# Mutational analysis of a nanobody designed against a bacterial HU protein

The target is an HU family protein, one of the small DNA-binding proteins that help organize bacterial chromosomes.

Target sequence: MAEKKLITKEDLAEQLATTGRMQKGEATKAIEIVFAAIAQGLVDPEYGAVKIAGFGQFVLVERPSRTGVNPSNTDEKIEIPASRAVKFKPSKTLKDLVNGK

Starting nanobody sequence: QVQLVESGGGSVQPGESLRLSCQASGRSISPFTMAWYRQAPGKQRELVARIALLDVEIYGDSAWGRFTISRDNTRNTVYLQMTSLNVEDTAVYYCNGNRGLPRRRSGENDYWGRGTQVTVSS

Here is the predicted structure of the unmutated complex.
Amino acid sequence: MAEKKLITKEDLAEQLATTGRMQKGEATKAIEIVFAAIAQGLVDPEYGAVKIAGFGQFVLVERPSRTGVNPSNTDEKIEIPASRAVKFKPSKTLKDLVNGK
Amino acid sequence: QVQLVESGGGSVQPGESLRLSCQASGRSISPFTMAWYRQAPGKQRELVARIALLDVEIYGDSAWGRFTISRDNTRNTVYLQMTSLNVEDTAVYYCNGNRGLPRRRSGENDYWGRGTQVTVSS
Repeated sequence: MAEKKLITKEDLAEQLATTGRMQKGEATKAIEIVFAAIAQGLVDPEYGAVKIAGFGQFVLVERPSRTGVNPSNTDEKIEIPASRAVKFKPSKTLKDLVNGK
Repeated sequence: QVQLVESGGGSVQPGESLRLSCQASGRSISPFTMAWYRQAPGKQRELVARIALLDVEIYGDSAWGRFTISRDNTRNTVYLQMTSLNVEDTAVYYCNGNRGLPRRRSGENDYWGRGTQVTVSS
């Protein structure tokens, strides 16, 4: 059974360096800066979303607290605290692309 | 509100090292892009180092290869490790924290310390 290969940041940097005619170290740093900016936008209390037109958007989603049970003692209830999650919502263009349209 | 207080400055000889610290209070610095700037007499303030989210480090030309920025979010502290100091590194070093994207309102998201003096002389 063949395993799927993974495209890494290093692979993206090589592609960026070739296409953009820059050194690989510069390409690596550029990728890192872009994703740091995305993270900054996600943690910003005024926004909480970063949209890349034609690709999709990253959004911060709130997960409310809830009651669960202690897995070591199912007669004991515990509170599972609220949390935040990051979701990616693909654009229609990206969805069509991955389906061969 | 965030308050930033720098420490660790002083007088050293060329070739020596110093470690600057920036203690933040009021709020966690974890969502902040943190930076060190410096200003020598008669010169404009310049970027020394920046640490963005995901710990992405960016260095100014004068600092590259000699200085290292780091952060410890559990201590709410940012550091600047300076090595191979020379007389041109003499300046007041300022800690900076910023939460905003380029289009955000300034002031509420841009905080500065009072600075710490570094003097390198033979």

The target site follows a helix from Lys29 to Val43, where nonpolar residues surround Gln40, and continues into an acidic loop of Asp44, Pro45, Glu46 and Tyr47. The starting nanobody meets the helix mainly through its CDR1 and CDR2 loops and reaches the acidic loop through CDR3. Numbering is sequential along each chain rather than by an antibody scheme, and every mutation is in the binder. All structures and binding effects described here are computed predictions, not measurements.

## 1. Pro31Ser and Leu53Tyr

This variant mutates proline 31 to serine in CDR1 and leucine 53 to tyrosine in CDR2. Pro31 rests on target Val43 and hydrogen-bonds through its backbone to Gln40, while Leu53 covers target Ala39, Gln40 and Val43. Predicted binding is reduced, leaving the starting design as the current lead. No reliable bound arrangement emerges, so contacts cannot explain the loss.

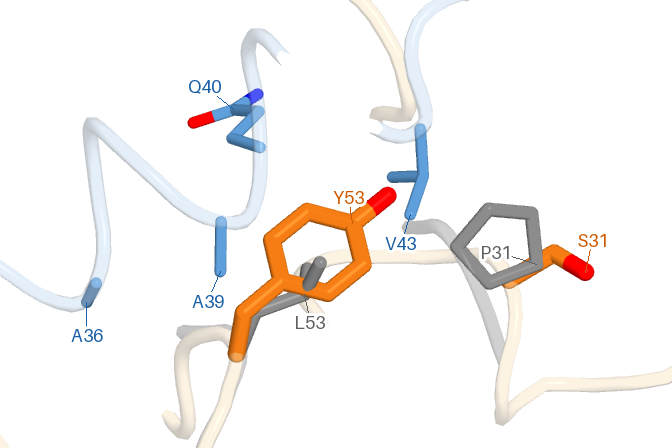
Leu53Tyr and Pro31Ser near target Ala39, Gln40 and Val43, with old side chains gray, new ones orange and target residues blue. Dashes in these pictures mark polar contacts in a single prediction; only those that persist from model to model count as bonds in the text.

## 2. Ala52Glu and Arg104Glu

The mutations are alanine 52 to glutamate in CDR2 and arginine 104 to glutamate in CDR3. Ala52 grazes target Ala36, and Arg104 forms a salt bridge with target Glu46. The variant ranks lower. Glu52 adds no contact, and Glu104 hydrogen-bonds to target Tyr47 but lies close to Glu46. Replacing attraction with repulsion probably contributes to the loss.

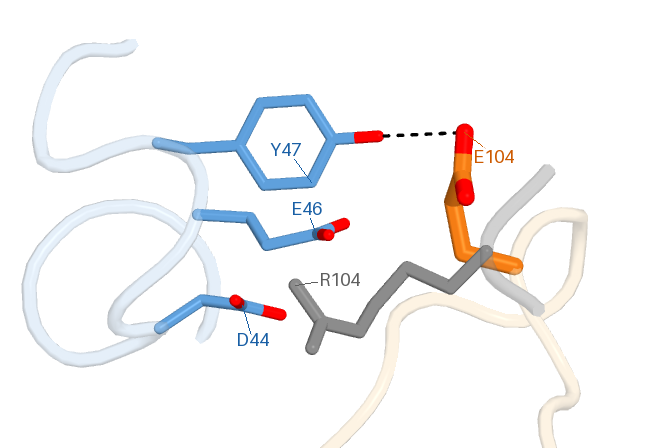
Arg104Glu beside target Asp44, Glu46 and Tyr47.

## 3. Phe32Arg and Arg99Met

Phenylalanine 32 to arginine in CDR1 accompanies arginine 99 to methionine in CDR3. Phe32 lightly contacts target Gln40, to which the Arg99 backbone hydrogen-bonds. Predicted affinity decreases sharply. The complex cannot be modelled with confidence, and neither mutation can be singled out.

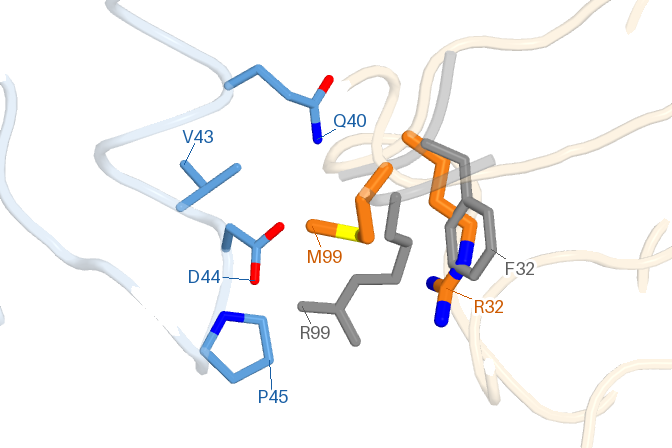
Arg99Met and Phe32Arg with target Gln40, Val43, Asp44 and Pro45.

## 4. Val56Phe and Arg104Ser

This variant changes valine 56 to phenylalanine in CDR2 and arginine 104 to serine. Val56 lies against target Glu32 and Ala36, and Arg104 pairs with target Glu46. The combination is predicted to be damaging. Phe56 keeps only the Glu32 contact, and Ser104 cannot form the salt bridge. Binder Glu57 and Ile58 also lose their contacts with target Lys29 and Ile33, suggesting that the bulky ring displaces this part of CDR2.

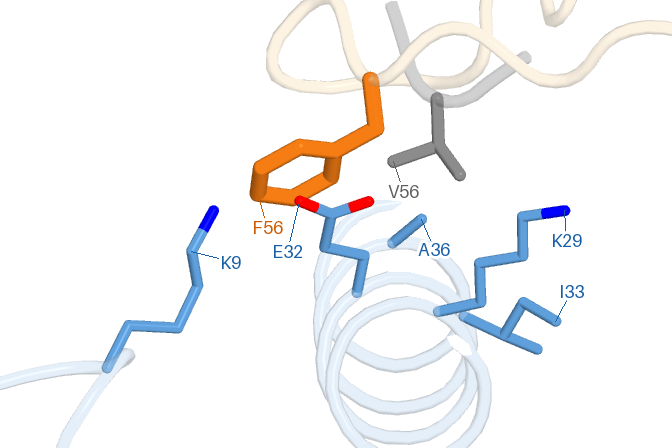
Val56Phe near target Lys29, Glu32, Ile33 and Ala36.

## 5. Leu53Ile and Arg99Asp

Leucine 53 to isoleucine is paired with arginine 99 to aspartate. Leu53 spans target Ala39, Gln40 and Val43, and the Arg99 backbone bonds to Gln40. The variant ranks far lower, and its placement on the target is uncertain. A beta-branched side chain may fit the helix poorly, or the acidic loop may repel aspartate, but no contacts are available to test either idea.

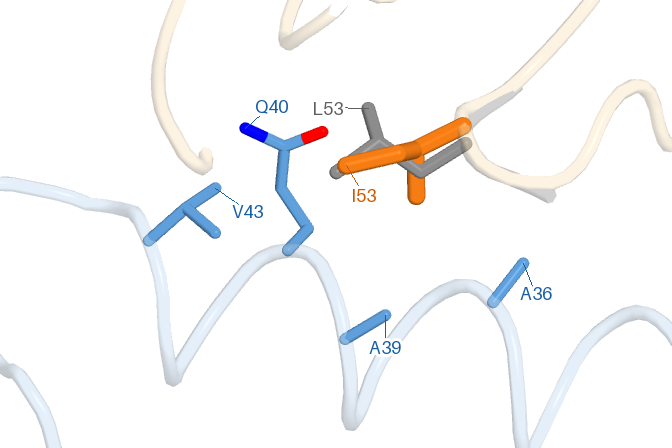
Leu53Ile with target Ala36, Ala39, Gln40 and Val43.

## 6. Ala52Leu and Leu101Phe

The mutations are alanine 52 to leucine and, in CDR3, leucine 101 to phenylalanine. Both old residues make only marginal contact, Ala52 with target Ala36 and Leu101 with target Ala37, Gln40 and Gly41. Predicted binding is improved, and the variant becomes the current lead.

Leu52 settles against target Ile33 and Ala36. Phe101 covers target Ala37, Gln40 and Gly41, and its backbone hydrogen-bonds to Asp44. Binder Arg99 gains a hydrogen bond to the target Val43 backbone, although binder Leu53 and Val56 lose some packing. The larger nonpolar side chains probably fill space over the helix's small alanine and glycine residues, but their contributions cannot be separated.

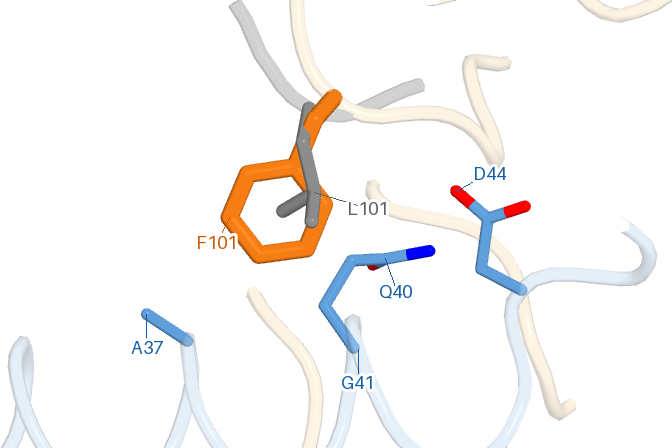
Leu101Phe with target Ala37, Gln40, Gly41 and Asp44.

## 7. Arg99Tyr and Arg104Ile

This variant mutates arginine 99 to tyrosine and arginine 104 to isoleucine. In the current lead, Arg99 bonds to target Gln40 and Val43 and rests on Pro45, whereas Arg104 only skims target Glu46 and Tyr47. Predicted binding is essentially unchanged, and neither mutation is kept. Tyr99 preserves the Val43 backbone bond and Pro45 contact, which may explain why it can replace arginine. Ile104 makes no lasting contact.

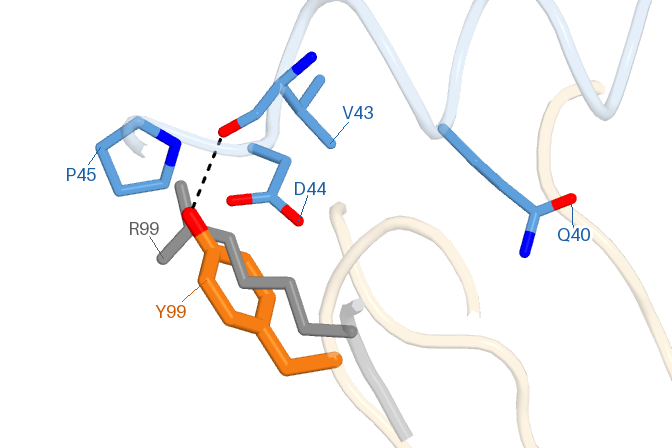
Arg99Tyr beside target Gln40, Val43, Asp44 and Pro45.

## 8. Pro31Val and Gly100Tyr

Proline 31 to valine is combined with glycine 100 to tyrosine in CDR3. Pro31 engages target Gln40 and Val43, while Gly100 scarcely reaches target Gln40 and Asp44. The pair is predicted to be tolerated, without a gain, and is not carried forward. Val31 keeps the Val43 contact but loses the backbone bond to Gln40. Tyr100 lies on target Asp44 and Pro45, possibly offsetting that loss.

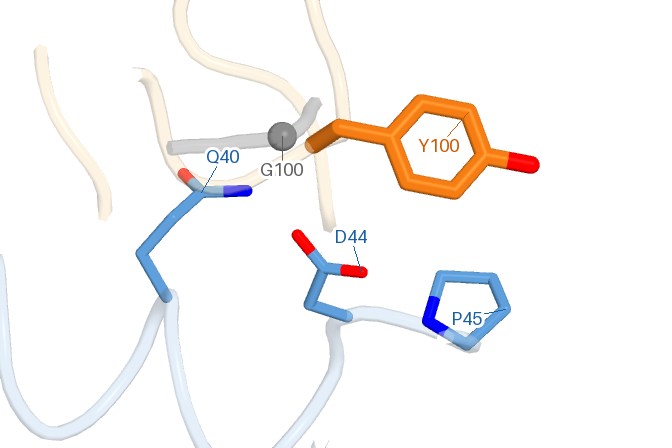
Gly100Tyr near target Gln40, Asp44 and Pro45.

## 9. Val56Arg and Arg105Ala

The mutations are valine 56 to arginine and, in CDR3, arginine 105 to alanine. Val56 contacts target Glu32, and Arg105 has no persistent partner in the current lead. Predicted binding is greatly reduced. Although arginine could in principle pair with Glu32, no dependable model of the complex results, and the cause remains unresolved.

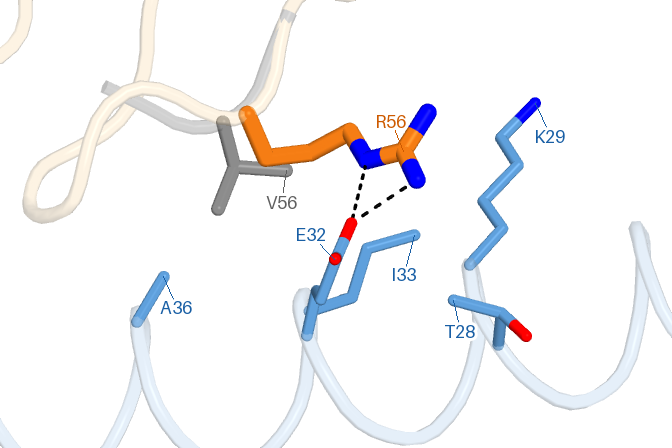
Val56Arg with target Lys29, Glu32, Ile33 and Ala36.

## 10. Asn98Val and Arg104Ser

This variant changes asparagine 98 to valine and arginine 104 to serine, both in CDR3. Asn98 has no stable target contact, and Arg104 brushes target Glu46 and Tyr47. It ranks about level with the current lead, which is retained. Ser104 hydrogen-bonds to target Asp44 and Glu46, but binder Pro31 loses its bond to target Gln40 and binder Leu52 leaves target Ile33. These changes may cancel.

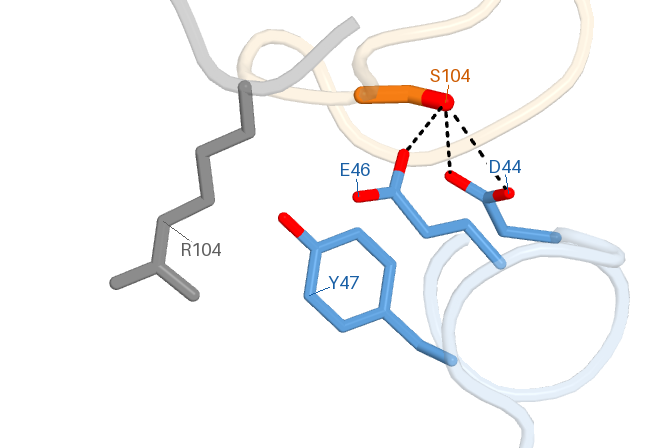
Arg104Ser beside target Asp44, Glu46 and Tyr47.

## 11. Pro31Val and Asn109Tyr

Proline 31 to valine is paired with asparagine 109 to tyrosine in CDR3. Pro31 contacts target Gln40 and Val43, while Asn109 has no regular target partner. Predicted affinity increases, and both mutations enter the current lead.

Val31 retains the Val43 contact, and Tyr109 reaches target Pro45 and Glu46, although binder Glu108 now lies near the like-charged Glu46. Aromatic rings often stack well on proline, and Val31 brings no net gain alongside Tyr100 in variant 8. Tyr109 is therefore the likelier contributor, though it is not tested alone.

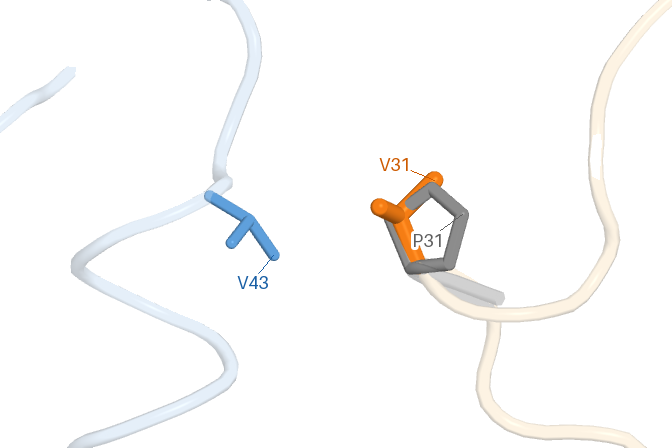
Pro31Val beside target Val43.

## 12. Gly100Arg and Ser106Asp

The mutations are glycine 100 to arginine and serine 106 to aspartate, both in CDR3. Gly100 grazes target Gln40 and Asp44, and Ser106 makes no sustained contact. Predicted binding is about unchanged, so the current lead stands. Arg100 forms salt bridges with target Asp44 and Glu46, while Asp106 remains unengaged. The bridges may be offset because binder Arg99 loses its bond to target Val43 and binder Phe101 leaves target Gln40.

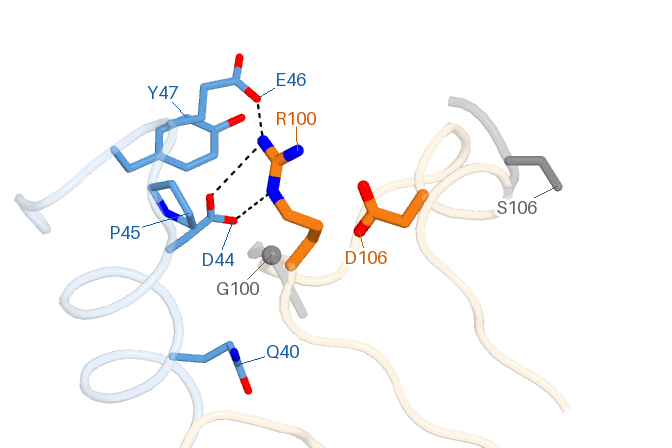
Gly100Arg and Ser106Asp with target Asp44, Pro45, Glu46 and Tyr47.

## 13. Phe101Lys and Arg104Glu

This variant mutates phenylalanine 101 to lysine and arginine 104 to glutamate. Phe101 covers target Gln40 and Gly41 and bonds to Asp44, while Arg104 now hydrogen-bonds to target Tyr47. Predicted affinity decreases. Lys101 forms salt bridges with target Asp44 and Glu46 but gives up the helix contacts, and binder Thr33 loses its hydrogen bond to target Gln40. With Glu104 again near target Glu46, lost packing and repulsion probably outweigh the new bridges.

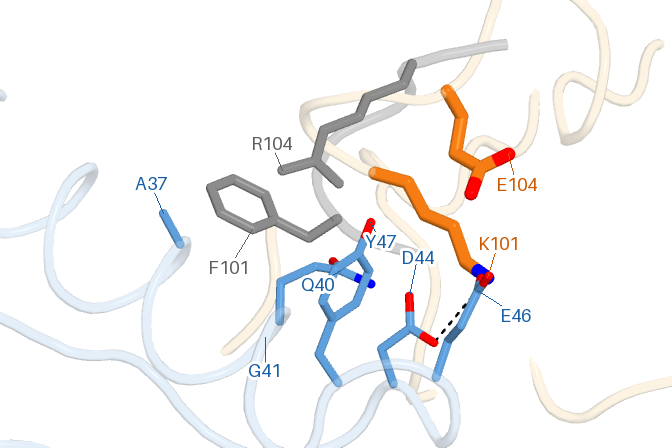
Phe101Lys and Arg104Glu with target Gln40, Gly41, Asp44, Glu46 and Tyr47.

## 14. Arg99Lys and Arg103Tyr

Arginine 99 to lysine accompanies arginine 103 to tyrosine in CDR3. Arg99 bonds to the target Val43 backbone and rests on Pro45, whereas Arg103 has no consistent contact. The variant ranks lower. Lys99 keeps the Pro45 contact and makes a backbone bond to target Gln40, but the Val43 bond disappears and binder Tyr109 leaves Pro45. Tyr103 stays unengaged. Side-chain geometry thus appears to matter more than charge at position 99.

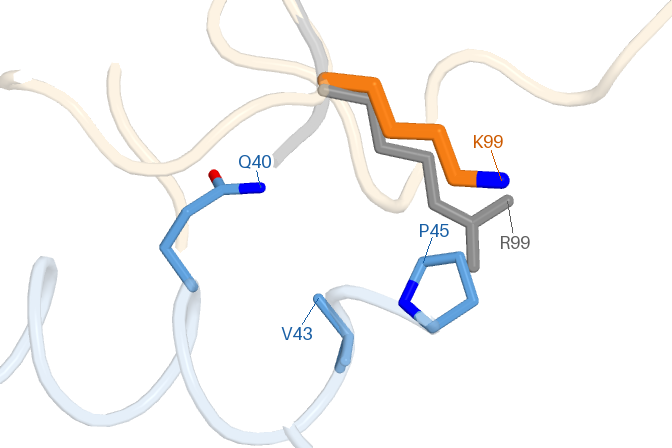
Arg99Lys near target Gln40, Val43 and Pro45.

## 15. Arg99Lys and Phe101Leu

Here arginine 99 to lysine is combined with phenylalanine 101 to leucine. Arg99 engages target Val43 and Pro45, and Phe101 engages target Gln40, Gly41 and Asp44. The pair is predicted to be strongly damaging. Both new residues contact only Gln40, and binder Thr33 and Tyr109 lose their interactions with target Gln40 and Pro45, respectively. The drop exceeds that of variant 14, suggesting an additional cost for removing the ring.

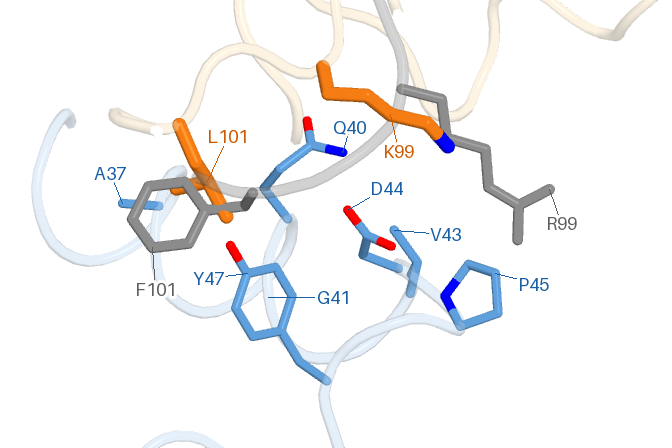
Phe101Leu and Arg99Lys with target Gln40, Gly41, Val43, Asp44 and Pro45.

## 16. Val56Lys and Arg103Tyr

The mutations are valine 56 to lysine and arginine 103 to tyrosine. Val56 lies against target Glu32, and Arg103 has no lasting partner. Predicted affinity decreases greatly, and the nanobody cannot be placed reliably. The resemblance to variant 9 suggests that long, positive side chains suit position 56 poorly, perhaps because target Lys29 is nearby.

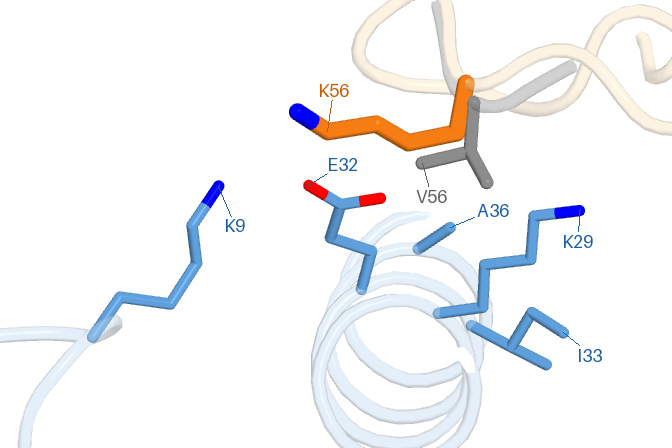
Val56Lys near target Lys9, Lys29, Glu32 and Ile33.

## 17. Gly100Arg and Pro102Leu

This variant changes glycine 100 to arginine and proline 102 to leucine in CDR3. Gly100 lightly contacts target Gln40 and Asp44, and Pro102 makes no stable contact. The combination is predicted to be advantageous and becomes the current lead.

Arg100 again bridges target Asp44 and Glu46, while Leu102 only grazes target Tyr47. Unlike in variant 12, binder Arg99 keeps its bond to target Val43. Removing proline may let CDR3 accommodate the bridges, or Asp106 may have masked their benefit earlier. The contacts do not distinguish these explanations.

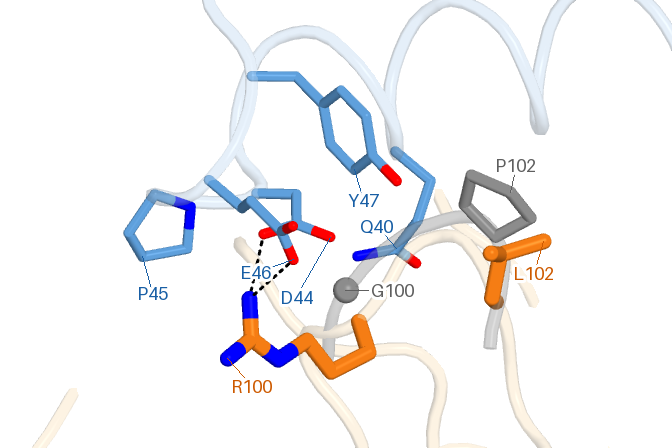
Gly100Arg and Pro102Leu with target Asp44, Pro45, Glu46 and Tyr47.

## Final design

Variant 17 is the best design overall, carrying Val31, Leu52, Arg100, Phe101, Leu102 and Tyr109. Its predicted binding is greatly improved over the start, and its interface is modelled with moderate confidence.

Final sequence: QVQLVESGGGSVQPGESLRLSCQASGRSISVFTMAWYRQAPGKQRELVARILLLDVEIYGDSAWGRFTISRDNTRNTVYLQMTSLNVEDTAVYYCNGNRRFLRRRSGEYDYWGRGTQVTVSS

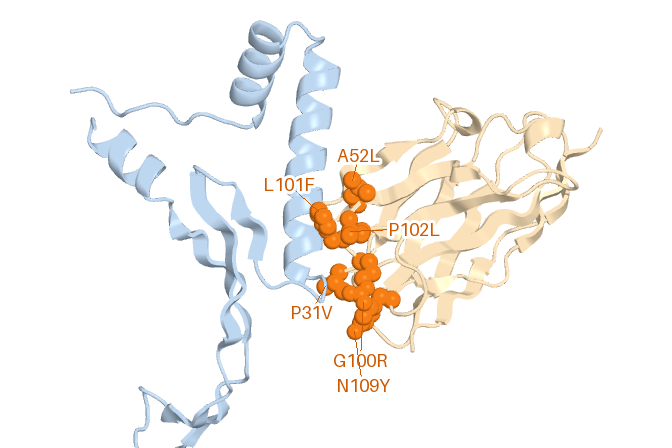
The final complex, with the target pale blue, the binder pale orange and side chains that differ from the start as orange spheres.

## What the predictions favor

Along the target helix, the predictions favor nonpolar coverage. Binder Leu52, Leu53, Leu54 and Ile58 cover the surface from target Ile33 to Val43, with binder Val31 also resting on Val43. An aromatic ring at binder position 101 appears to suit the surface over target Ala37 and Gly41. Target Gln40 is the polar anchor, hydrogen-bonding to binder Thr33 and the backbones of binder residues 31 and 99.

At the acidic loop, the favored design uses binder Arg100 to pair with target Asp44 and Glu46, and binder Tyr109 to cover target Pro45. Binder position 99 appears to prefer a side chain that both contacts Pro45 and bonds to the Val43 backbone, as arginine and tyrosine do.

The predictions disfavor variants with bulky or long positive residues at binder position 56, replacements of Leu53 or Phe101, glutamate at 104, or lysine, methionine or aspartate at 99. Because mutations come in pairs, these assignments are inferences. Overall, the predictions favor adding salt bridges to the acidic loop when the existing helix packing and hydrogen bonds are largely preserved.